# Fitting an antibody to the helices of a DUF2564 protein

A helical surface that mixes charged side chains with small hydrophobic ones poses an awkward problem: a binder must cover nonpolar atoms without stripping water from charges it cannot pair. Here an antibody Fv faces such a site on a DUF2564 family protein from Paenibacillus.

Target sequence: MTKGEQHQESIKHAEEHAESAIMAAQRAEAMLHDALITSDPQQLRAAQARVTQTQHDIVEARKHMVEFSTMEPFEQQLSSKSEDLHKASVDMVIAKDKSKLPKQVR

Starting Fv: VH: QVQLVQSGAEVKKPGSSVKVSCKSSGGKFGFRMLSWVRQAPGQGLDWMGGIVRGLKFIAYAQKFQGRVTISADIFSNTAYMELNSLTSEDTAVYFCARTKPRDSQLFMDVWGQGTTVTVSS VL: QSALTQPPAVSGTPGQRVTISCSGSDSDFESLYINWYQQFPGTAPKLLIYSNNKRPSVVPDRFSGSKSGTSASLAISGLQSEDEAEYYCAAFDFLLFIWVFGGGTQLTVL

Predicted complex (target, then binder):
């Protein structure tokens, strides 16, 4: 594999990593929503754990994207995922706060 | 070696705006990640925001959201920070700093000399 | 949100070892990588330590960093009068995509 092909594979991996984290955030938010409706303590703990894991996944995806954002000529290919990943990060901070609220406040 | 040279000192009236420039010299593409940090007299460092050019992404500290605009001109290797609706509390030295990734971690390795902005009537 | 706490001042005499602490107010401090910056009056900050304990080659080896649990430290051995400056810890929060600075510590060499 040439150097150019290795860079393109790395960028593709970073994009897939970001997309995976974005999708995980959507699933974690849905899981939390369902747990809050059912008010099941075990489901709530599982949703909280998923939100925390998703926050970790977002951080790792952001590190990956920043690392490859400095590589020419492919730096622009990652820009659309950066905005989506930022929104996912904000959503997970909000979701984590919601998971700590008493049942009546939800 | 990369050097960051900022525009000169400014004296502004309350309610006006200021635009500080930060020009990179040396290197092919002198900065790819750049932050703006200010320091009021006798006070600490206060991060305002930053740009990641490769991602076309700009982050702002919430304190400055809505008043600050960060931009860059690739052809002149110059970044800009514009702060609107100035008050005396905006009197400070404004720094630009290049942020560098290493092993998936970030640090500010090169700083501009600072631009003093004084807001007075 | 994340805040980094430093003592406002520390002092020492030439030849001593001093430490400057940096602690977080959030439970996520353990995941942060701490940088240290030195600033002399009227000048820009300068990088001393990055990634908790890594030192740029231009920085004397009497400057060292460490991190354990909820606290990080900058150590200066063989204290010299030229070390009198303000010292800041800082970290980048990848979750929120922001820089966080400590309040700064003024080191006085007596």
């Amino acid at each position: 594999m040439t150097k150019g092909e290795q860079h393109q594979e790395s960028i593709k991996h970073a994009e897939e990593h970001a997309e995976s984290a974005i999708m995980a955030a959507q699933r974690a938010e849905a899981m939390l929503h369902d747990a809050l409706i059912t008010s099941d303590p075990q489901q709530l703990r599982a949703a909280q754990a998923r939100v925390t894991q998703t926050q970790h996944d977002i951080v790792e995806a952001r590190k990956h994207m920043v690392e490859f954002s400095t590589m020419e000529p492919f730096e622009q290919q990652l820009s659309s995922k950066s905005e989506d990943l930022h929104k996912a990060s904000v959503d997970m901070v909000i979701a984590k706060d919601k998971s700590k609220l008493p049942k009546q406040v939800r | 070696q990369v050097q960051l040279v900022q525009s000169g000192a400014e004296v502004k009236k309350p309610g006006s705006s200021v635009k500080v420039s930060c020009k990179s010299s040396g290197g092919k593409f002198g900065f790819r990640m750049l932050s703006w940090v200010r320091q009021a007299p006798g006070q600490g460092l206060d991060w305002m925001g930053g740009i990641v050019r490769g991602l076309k992404f700009i982050a702002y500290a919430q304190k400055f959201q809505g008043r600050v605009t960060i931009s860059a001109d690739i052809f002149s290797n110059t970044a800009y920070m514009e702060l609107n609706s100035l008050t005396s509390e905006d009197t400070a030295v404004y720094f630009c700093a290049r942020t560098k990734p290493r092993d998936s971690q970030l640090f500010m390795d090169v700083w501009g000399q600072g631009t003093t902005v004084t807001v007075s009537s | 949100q994340s805040a980094l706490t430093q003592p406002p001042a520390v002092s020492g005499t030439p030849g001593q070892r001093v430490t400057i602490s940096c602690s977080g107010s959030d439970s996520d401090f353990e995941s942060l990588y701490i940088n240290w910056y030195q600033q002399f009056p009227g000048t820009a900050p300068k990088l001393l330590i990055y990634s908790n304990n890594k030192r740029p080659s231009v920085v004397p080896d009497r400057f060292s960093g460490s991190k354990s649990g909820t606290s990080a430290s900058l150590a200066i051995s063989g204290l010299q009068s030229e070390d009198e400056a303000e010292y800041y810890c800082a970290a980048f929060d990848f979750l929120l995509f922001i820089w966080v600075f400590g309040g700064g510590t003024q080191l006085t060499v007596l």

Every structure and binding outcome here is computed, and none comes from experiment. Binder residues are marked HC (heavy chain) or LC (light chain), and unmarked residues belong to the target. Numbering is sequential along each chain and follows no antibody scheme. Each trial modifies the reference, meaning the best design so far, and is compared with it.

## 1. HC R32K and HC M33I

In CDR-H1, HC Arg32 rests on Thr70, hydrogen-bonds to its backbone and forms a salt bridge with Glu75, while HC Met33 contacts Val66. The pair of substitutions is predicted to stabilize the complex and is carried forward.

HC Lys32 keeps the Thr70 interactions but pairs with Glu72, and HC Ile33 meets Thr70. HC Leu55 gains Met65 and Val66, and HC Pro101 gains Glu67, so the benefit may come from better seating of neighboring loops.

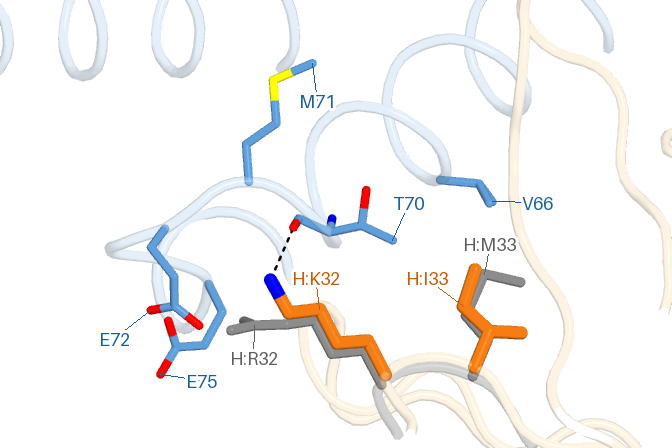
HC R32K and HC M33I near Val66, Thr70, Glu72 and Glu75, with old side chains gray, new ones orange and target residues blue. Each close-up shows one of several predicted models, with close polar atoms joined by dashes; the text counts only contacts that most of the models share.

## 2. HC P101V and LC F94W

HC Pro101 in CDR-H3 touches Glu67 and Thr70. LC Phe94 in CDR-L3 covers Val59, Arg62 and Lys63, and its backbone hydrogen-bonds to Arg62. Together the substitutions are expected to help, and both enter the reference.

LC Trp94 keeps those interactions and reaches Val66, HC Val101 retains Glu67, and LC Leu96 picks up Val93. The larger indole plausibly covers the helix better, though neither substitution is tested alone.

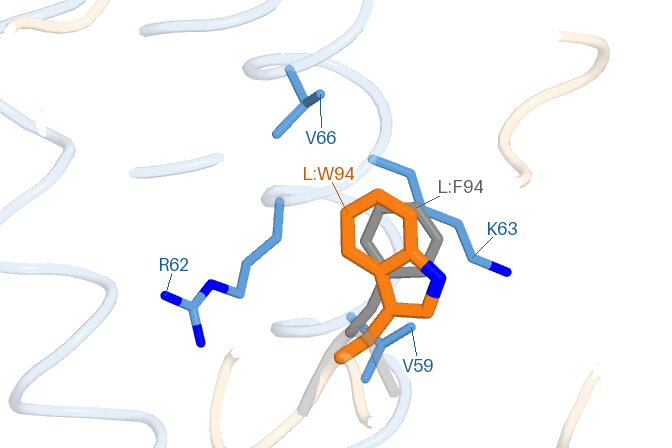
LC F94W with Val59, Arg62, Lys63 and Val66.

## 3. HC L55M and LC F97L

HC Leu55 in CDR-H2 nestles among Met65, Val66, Ser69, Leu78 and Ser82, while LC Phe97 in CDR-L3 lies against Arg62 and Val66. This combination is predicted to be strongly deleterious.

HC Met55 adds a backbone hydrogen bond to Ser82 but gives up Met65 and Leu78, and LC Leu97 misses Val66. Thinner hydrophobic packing is the likely cost.

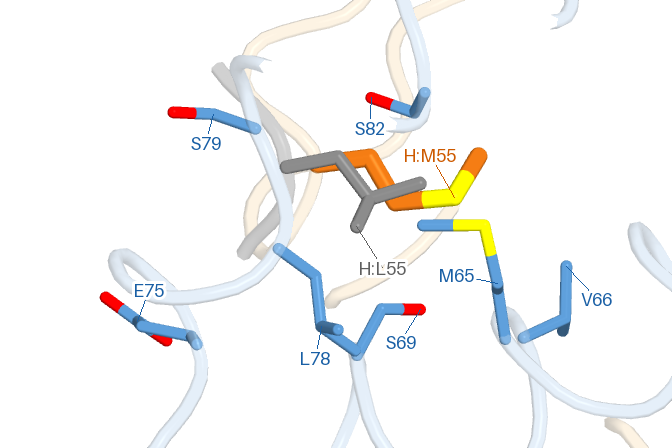
HC L55M with Met65, Val66, Leu78 and Ser82.

## 4. HC S104R and LC F97L

HC Ser104 in CDR-H3 touches Lys63 and hydrogen-bonds to Glu67 through both backbone and side chain. LC Phe97 contacts Arg62 and Val66. These replacements are expected to hurt badly.

HC Arg104 forms a salt bridge with Glu67 and reaches His64, but the serine's hydrogen bonds disappear. Val66 loses both LC Leu97 and HC Leu55, and the charge pair apparently cannot compensate.

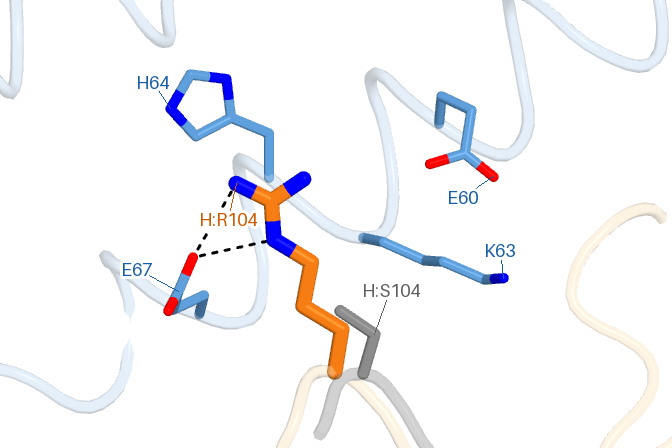
HC S104R with Lys63, His64 and Glu67.

## 5. LC L96R and LC F97I

LC Leu96 sits on Val93, and neighboring LC Phe97 covers Arg62 and Val66. Changing both is predicted to destabilize the complex.

LC Arg96 only grazes Val93, while LC Ile97 keeps Arg62 and trades Val66 for His86. Poorer coverage of these valines probably matters.

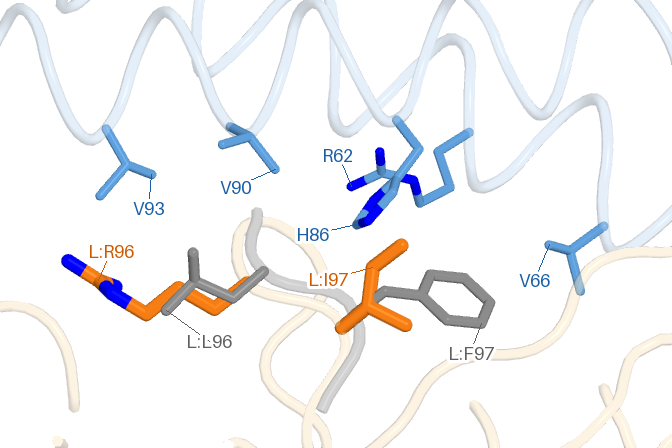
LC L96R and LC F97I with Arg62, Val66, His86 and Val93.

## 6. HC G54S and LC L96P

HC Gly54 in CDR-H2 lightly brushes Ser69, Glu75 and Gln76, and LC Leu96 contacts Val93. The predicted effect is deleterious.

HC Ser54 hydrogen-bonds to the Ser69 backbone, but LC Pro96 leaves Val93 and LC Phe97 loses Val66. Proline restricts the backbone and may disturb its neighbor's placement.

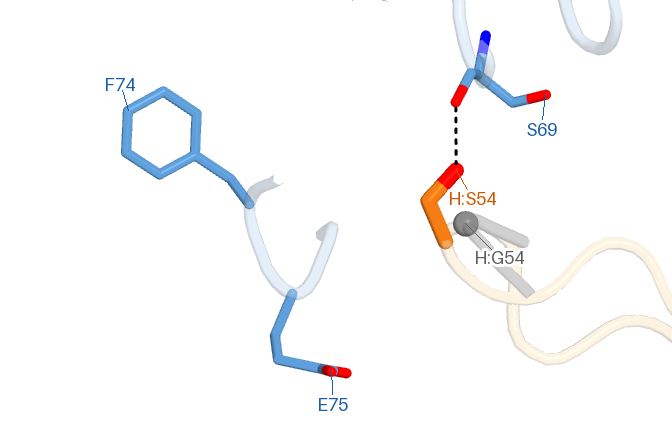
HC G54S with Ser69, Phe74 and Glu75.

## 7. HC L106G and LC L96Y

HC Leu106 in CDR-H3 makes marginal contact with Val66, while LC Leu96 leans on Val93. A large destabilization is predicted.

LC Tyr96 still meets Val93, and HC Gly106 has no stable target contact. Elsewhere contacts rearrange: HC Ile33 gains Val66 as HC Leu55 loses it, and the HC Lys32 hydrogen bond moves from Thr70 to Glu67. Flexible glycine might loosen CDR-H3, or bulky tyrosine might alter the fit.

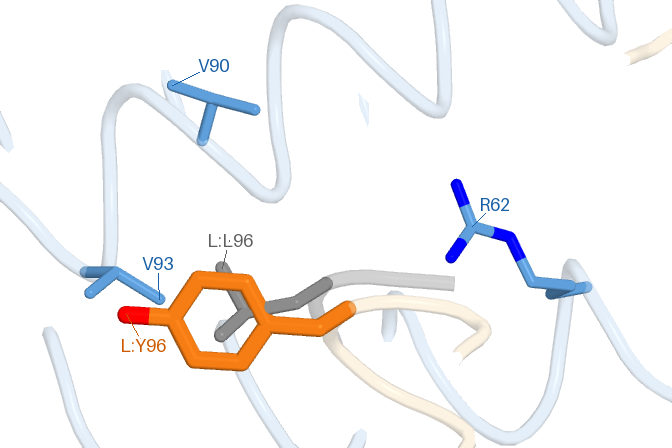
LC L96Y with Arg62, Val90 and Val93.

## 8. HC S104Y and LC F97D

HC Ser104 hydrogen-bonds to Glu67, and LC Phe97 spans Arg62 and Val66. The substitutions are predicted to destabilize the complex severely.

HC Tyr104 adds His64 contact but keeps only the backbone hydrogen bond to Glu67. LC Asp97 forms a salt bridge with Arg62 and hydrogen-bonds to His86, yet leaves Val66, while HC Leu55 loses Met65, Val66 and Leu78. The polar gains seem a poor exchange for that packing.

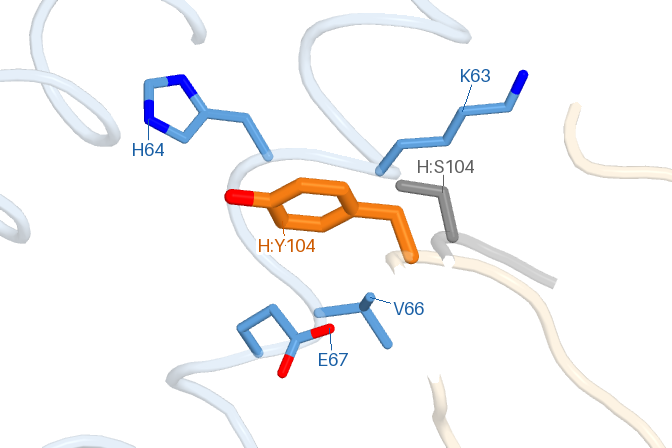
HC S104Y with Lys63, His64, Val66 and Glu67.

## 9. HC G54D and LC L95E

HC Gly54 lies near Ser69 and Glu75. LC Leu95 in CDR-L3 contacts Gln55, Val59 and Val93, with backbone hydrogen bonds to Arg62 and Ser89. Introducing these carboxylates is expected to hurt greatly.

LC Glu95 preserves the backbone bonds but sheds the packing, and HC Asp54 hovers near Glu72. Lost nonpolar contact and charge repulsion could both contribute.

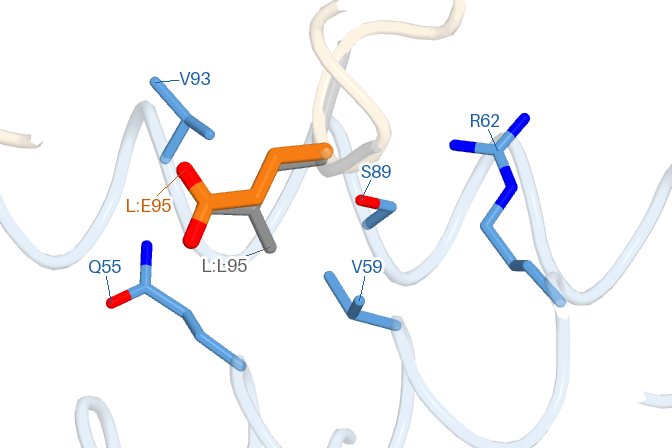
LC L95E with Gln55, Val59, Arg62, Ser89 and Val93.

## 10. LC L95Y and LC F97D

LC Leu95 bridges Gln55, Val59 and Val93, and LC Phe97 rests against Arg62 and Val66. This pair is predicted to be deleterious.

LC Tyr95 hydrogen-bonds to His56 but loses Val93 and the backbone bonds to Arg62 and Ser89. LC Asp97 pairs with Arg62 and leaves Val66. Again, new polar contacts apparently fail to repay the losses.

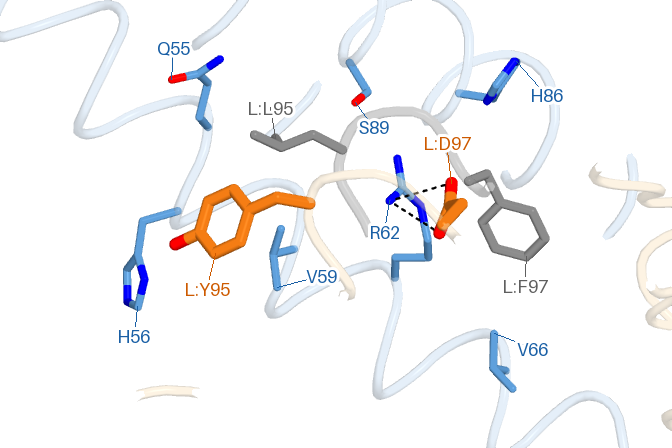
LC L95Y and LC F97D with His56, Val59, Arg62 and Val66.

## 11. LC L95F and LC F97I

In the reference, LC Leu95 touches Gln55, Val59 and Val93, while LC Phe97 touches Arg62 and Val66. The variant is predicted to be strongly destabilizing.

No reliable binding arrangement emerges, so contacts cannot explain the result. Since both replacements are hydrophobic, shape may matter as well.

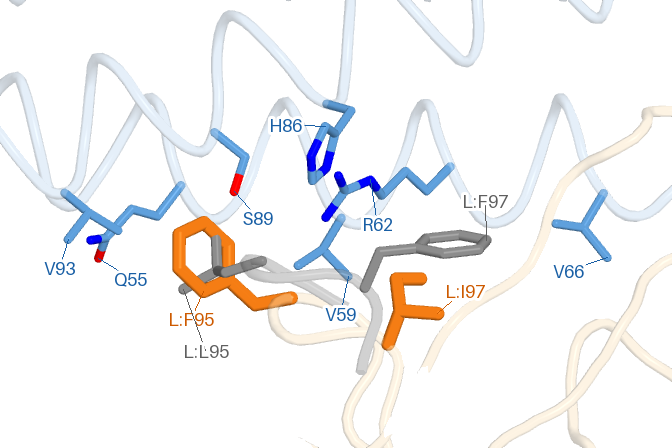
LC L95F and LC F97I with Val59, Arg62, Val66 and Val93.

## 12. HC S104H and LC W94E

HC Ser104 hydrogen-bonds to Glu67, and LC Trp94 covers Val59, Arg62, Lys63 and Val66. These changes are expected to hurt a great deal.

The binder shifts, and HC His104 lacks the Glu67 hydrogen bonds. LC Glu94 gains a salt bridge with Lys63, but its packing shrinks to Val59. Either loss could outweigh the charge pairing.

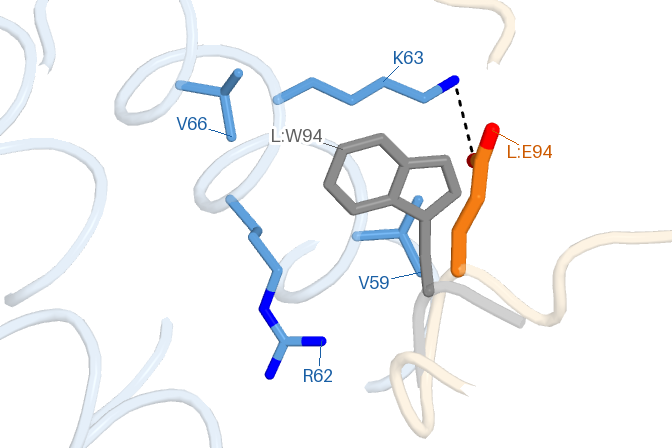
LC W94E with Val59, Arg62, Lys63 and Val66.

## 13. HC I33K and HC D103R

In the current reference, HC Ile33 only skims Val66 and Thr70, and HC Asp103 in CDR-H3 scarcely reaches Glu67. The substitutions are predicted to destabilize the complex.

HC Lys33 contacts Val66, HC Arg103 finds no steady partner, and HC Val101 loses Glu67. Placing unpaired charge beside a hydrophobic residue may be costly, although the contacts offer limited explanation.

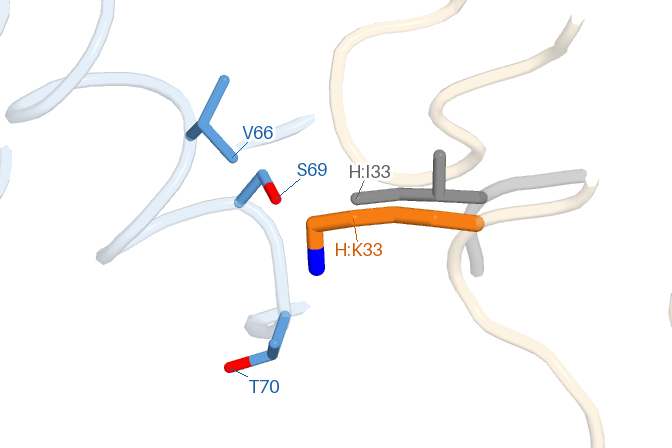
HC I33K with Val66, Ser69 and Thr70.

## 14. HC F29H and HC L106N

HC Phe29 in CDR-H1 just brushes Glu72, as HC Leu106 does Val66. The result is predicted to be about neutral, and the reference stays.

HC His29 contacts and hydrogen-bonds to Glu72, while HC Asn106 makes no lasting target contact. These peripheral changes may matter little, or they may cancel.

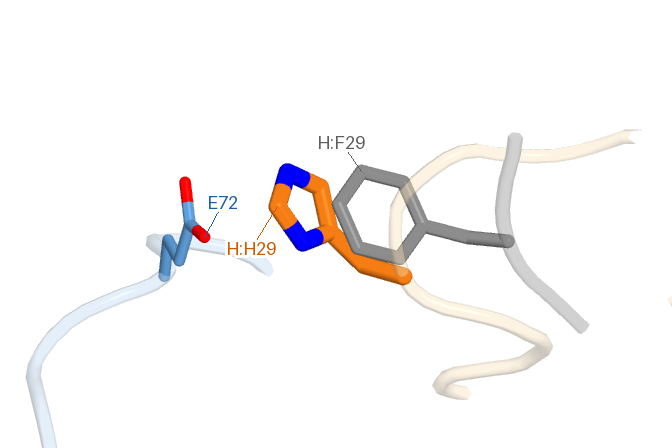
HC F29H with Glu72.

## 15. HC F57L and LC W94F

HC Phe57 in CDR-H2 lies against Glu83 and His86, and LC Trp94 spans Val59, Arg62, Lys63 and Val66. Shrinking both is expected to hurt.

HC Leu57 merely grazes Ser82, and LC Leu96 loses Val93. LC Phe94 keeps the tryptophan's partners, including Val66, so the missing HC ring is a plausible cause, though a contribution from the indole remains possible.

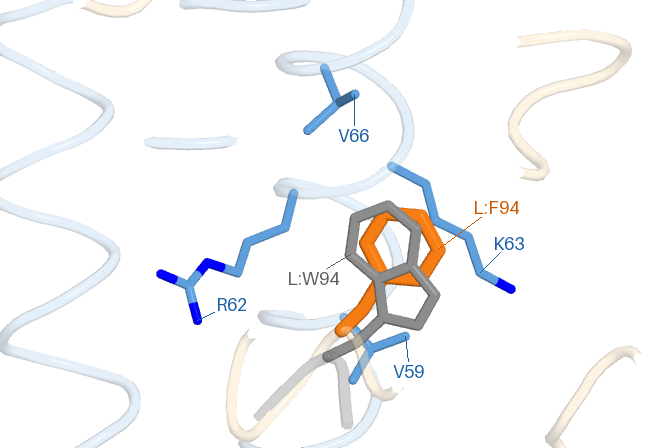
LC W94F with Val59, Arg62, Lys63 and Val66.

## What this target wants from a binder

The best design comes from trial 2 and carries HC R32K, HC M33I, HC P101V and LC F94W. Its complex is predicted to be far more favorable than the starting one, with moderate confidence in the interface.

Final Fv: VH: QVQLVQSGAEVKKPGSSVKVSCKSSGGKFGFKILSWVRQAPGQGLDWMGGIVRGLKFIAYAQKFQGRVTISADIFSNTAYMELNSLTSEDTAVYFCARTKVRDSQLFMDVWGQGTTVTVSS VL: QSALTQPPAVSGTPGQRVTISCSGSDSDFESLYINWYQQFPGTAPKLLIYSNNKRPSVVPDRFSGSKSGTSASLAISGLQSEDEAEYYCAAFDWLLFIWVFGGGTQLTVL

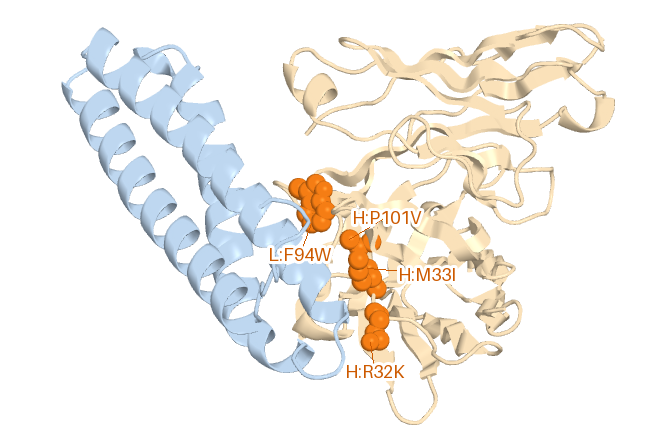
The final complex, with the target pale blue, the binder pale orange and side chains that differ from the start as orange spheres.

The predictions favor well-fitted hydrophobic coverage of the helices. In CDR-L3, that means aromatic LC Trp94 and LC Phe97 around Arg62 and Val66, aliphatic LC Leu95 across Val59 and Val93, and LC Leu96 on Val93. In CDR-H2, it means branched HC Leu55 against Met65, Val66 and Leu78, and aromatic HC Phe57 against Glu83 and His86.

Around this core, they favor cationic HC Lys32 by Thr70 and Glu72, small polar HC Ser104 bonding to Glu67, and intact CDR-L3 backbone bonds to Arg62 and Ser89. They disfavor trading packing for salt bridges, enlarging HC Ser104, replacing HC Gly54 and, most consistently, removing the LC Phe97 ring. Because every trial pairs substitutions, each of these preferences remains an inference.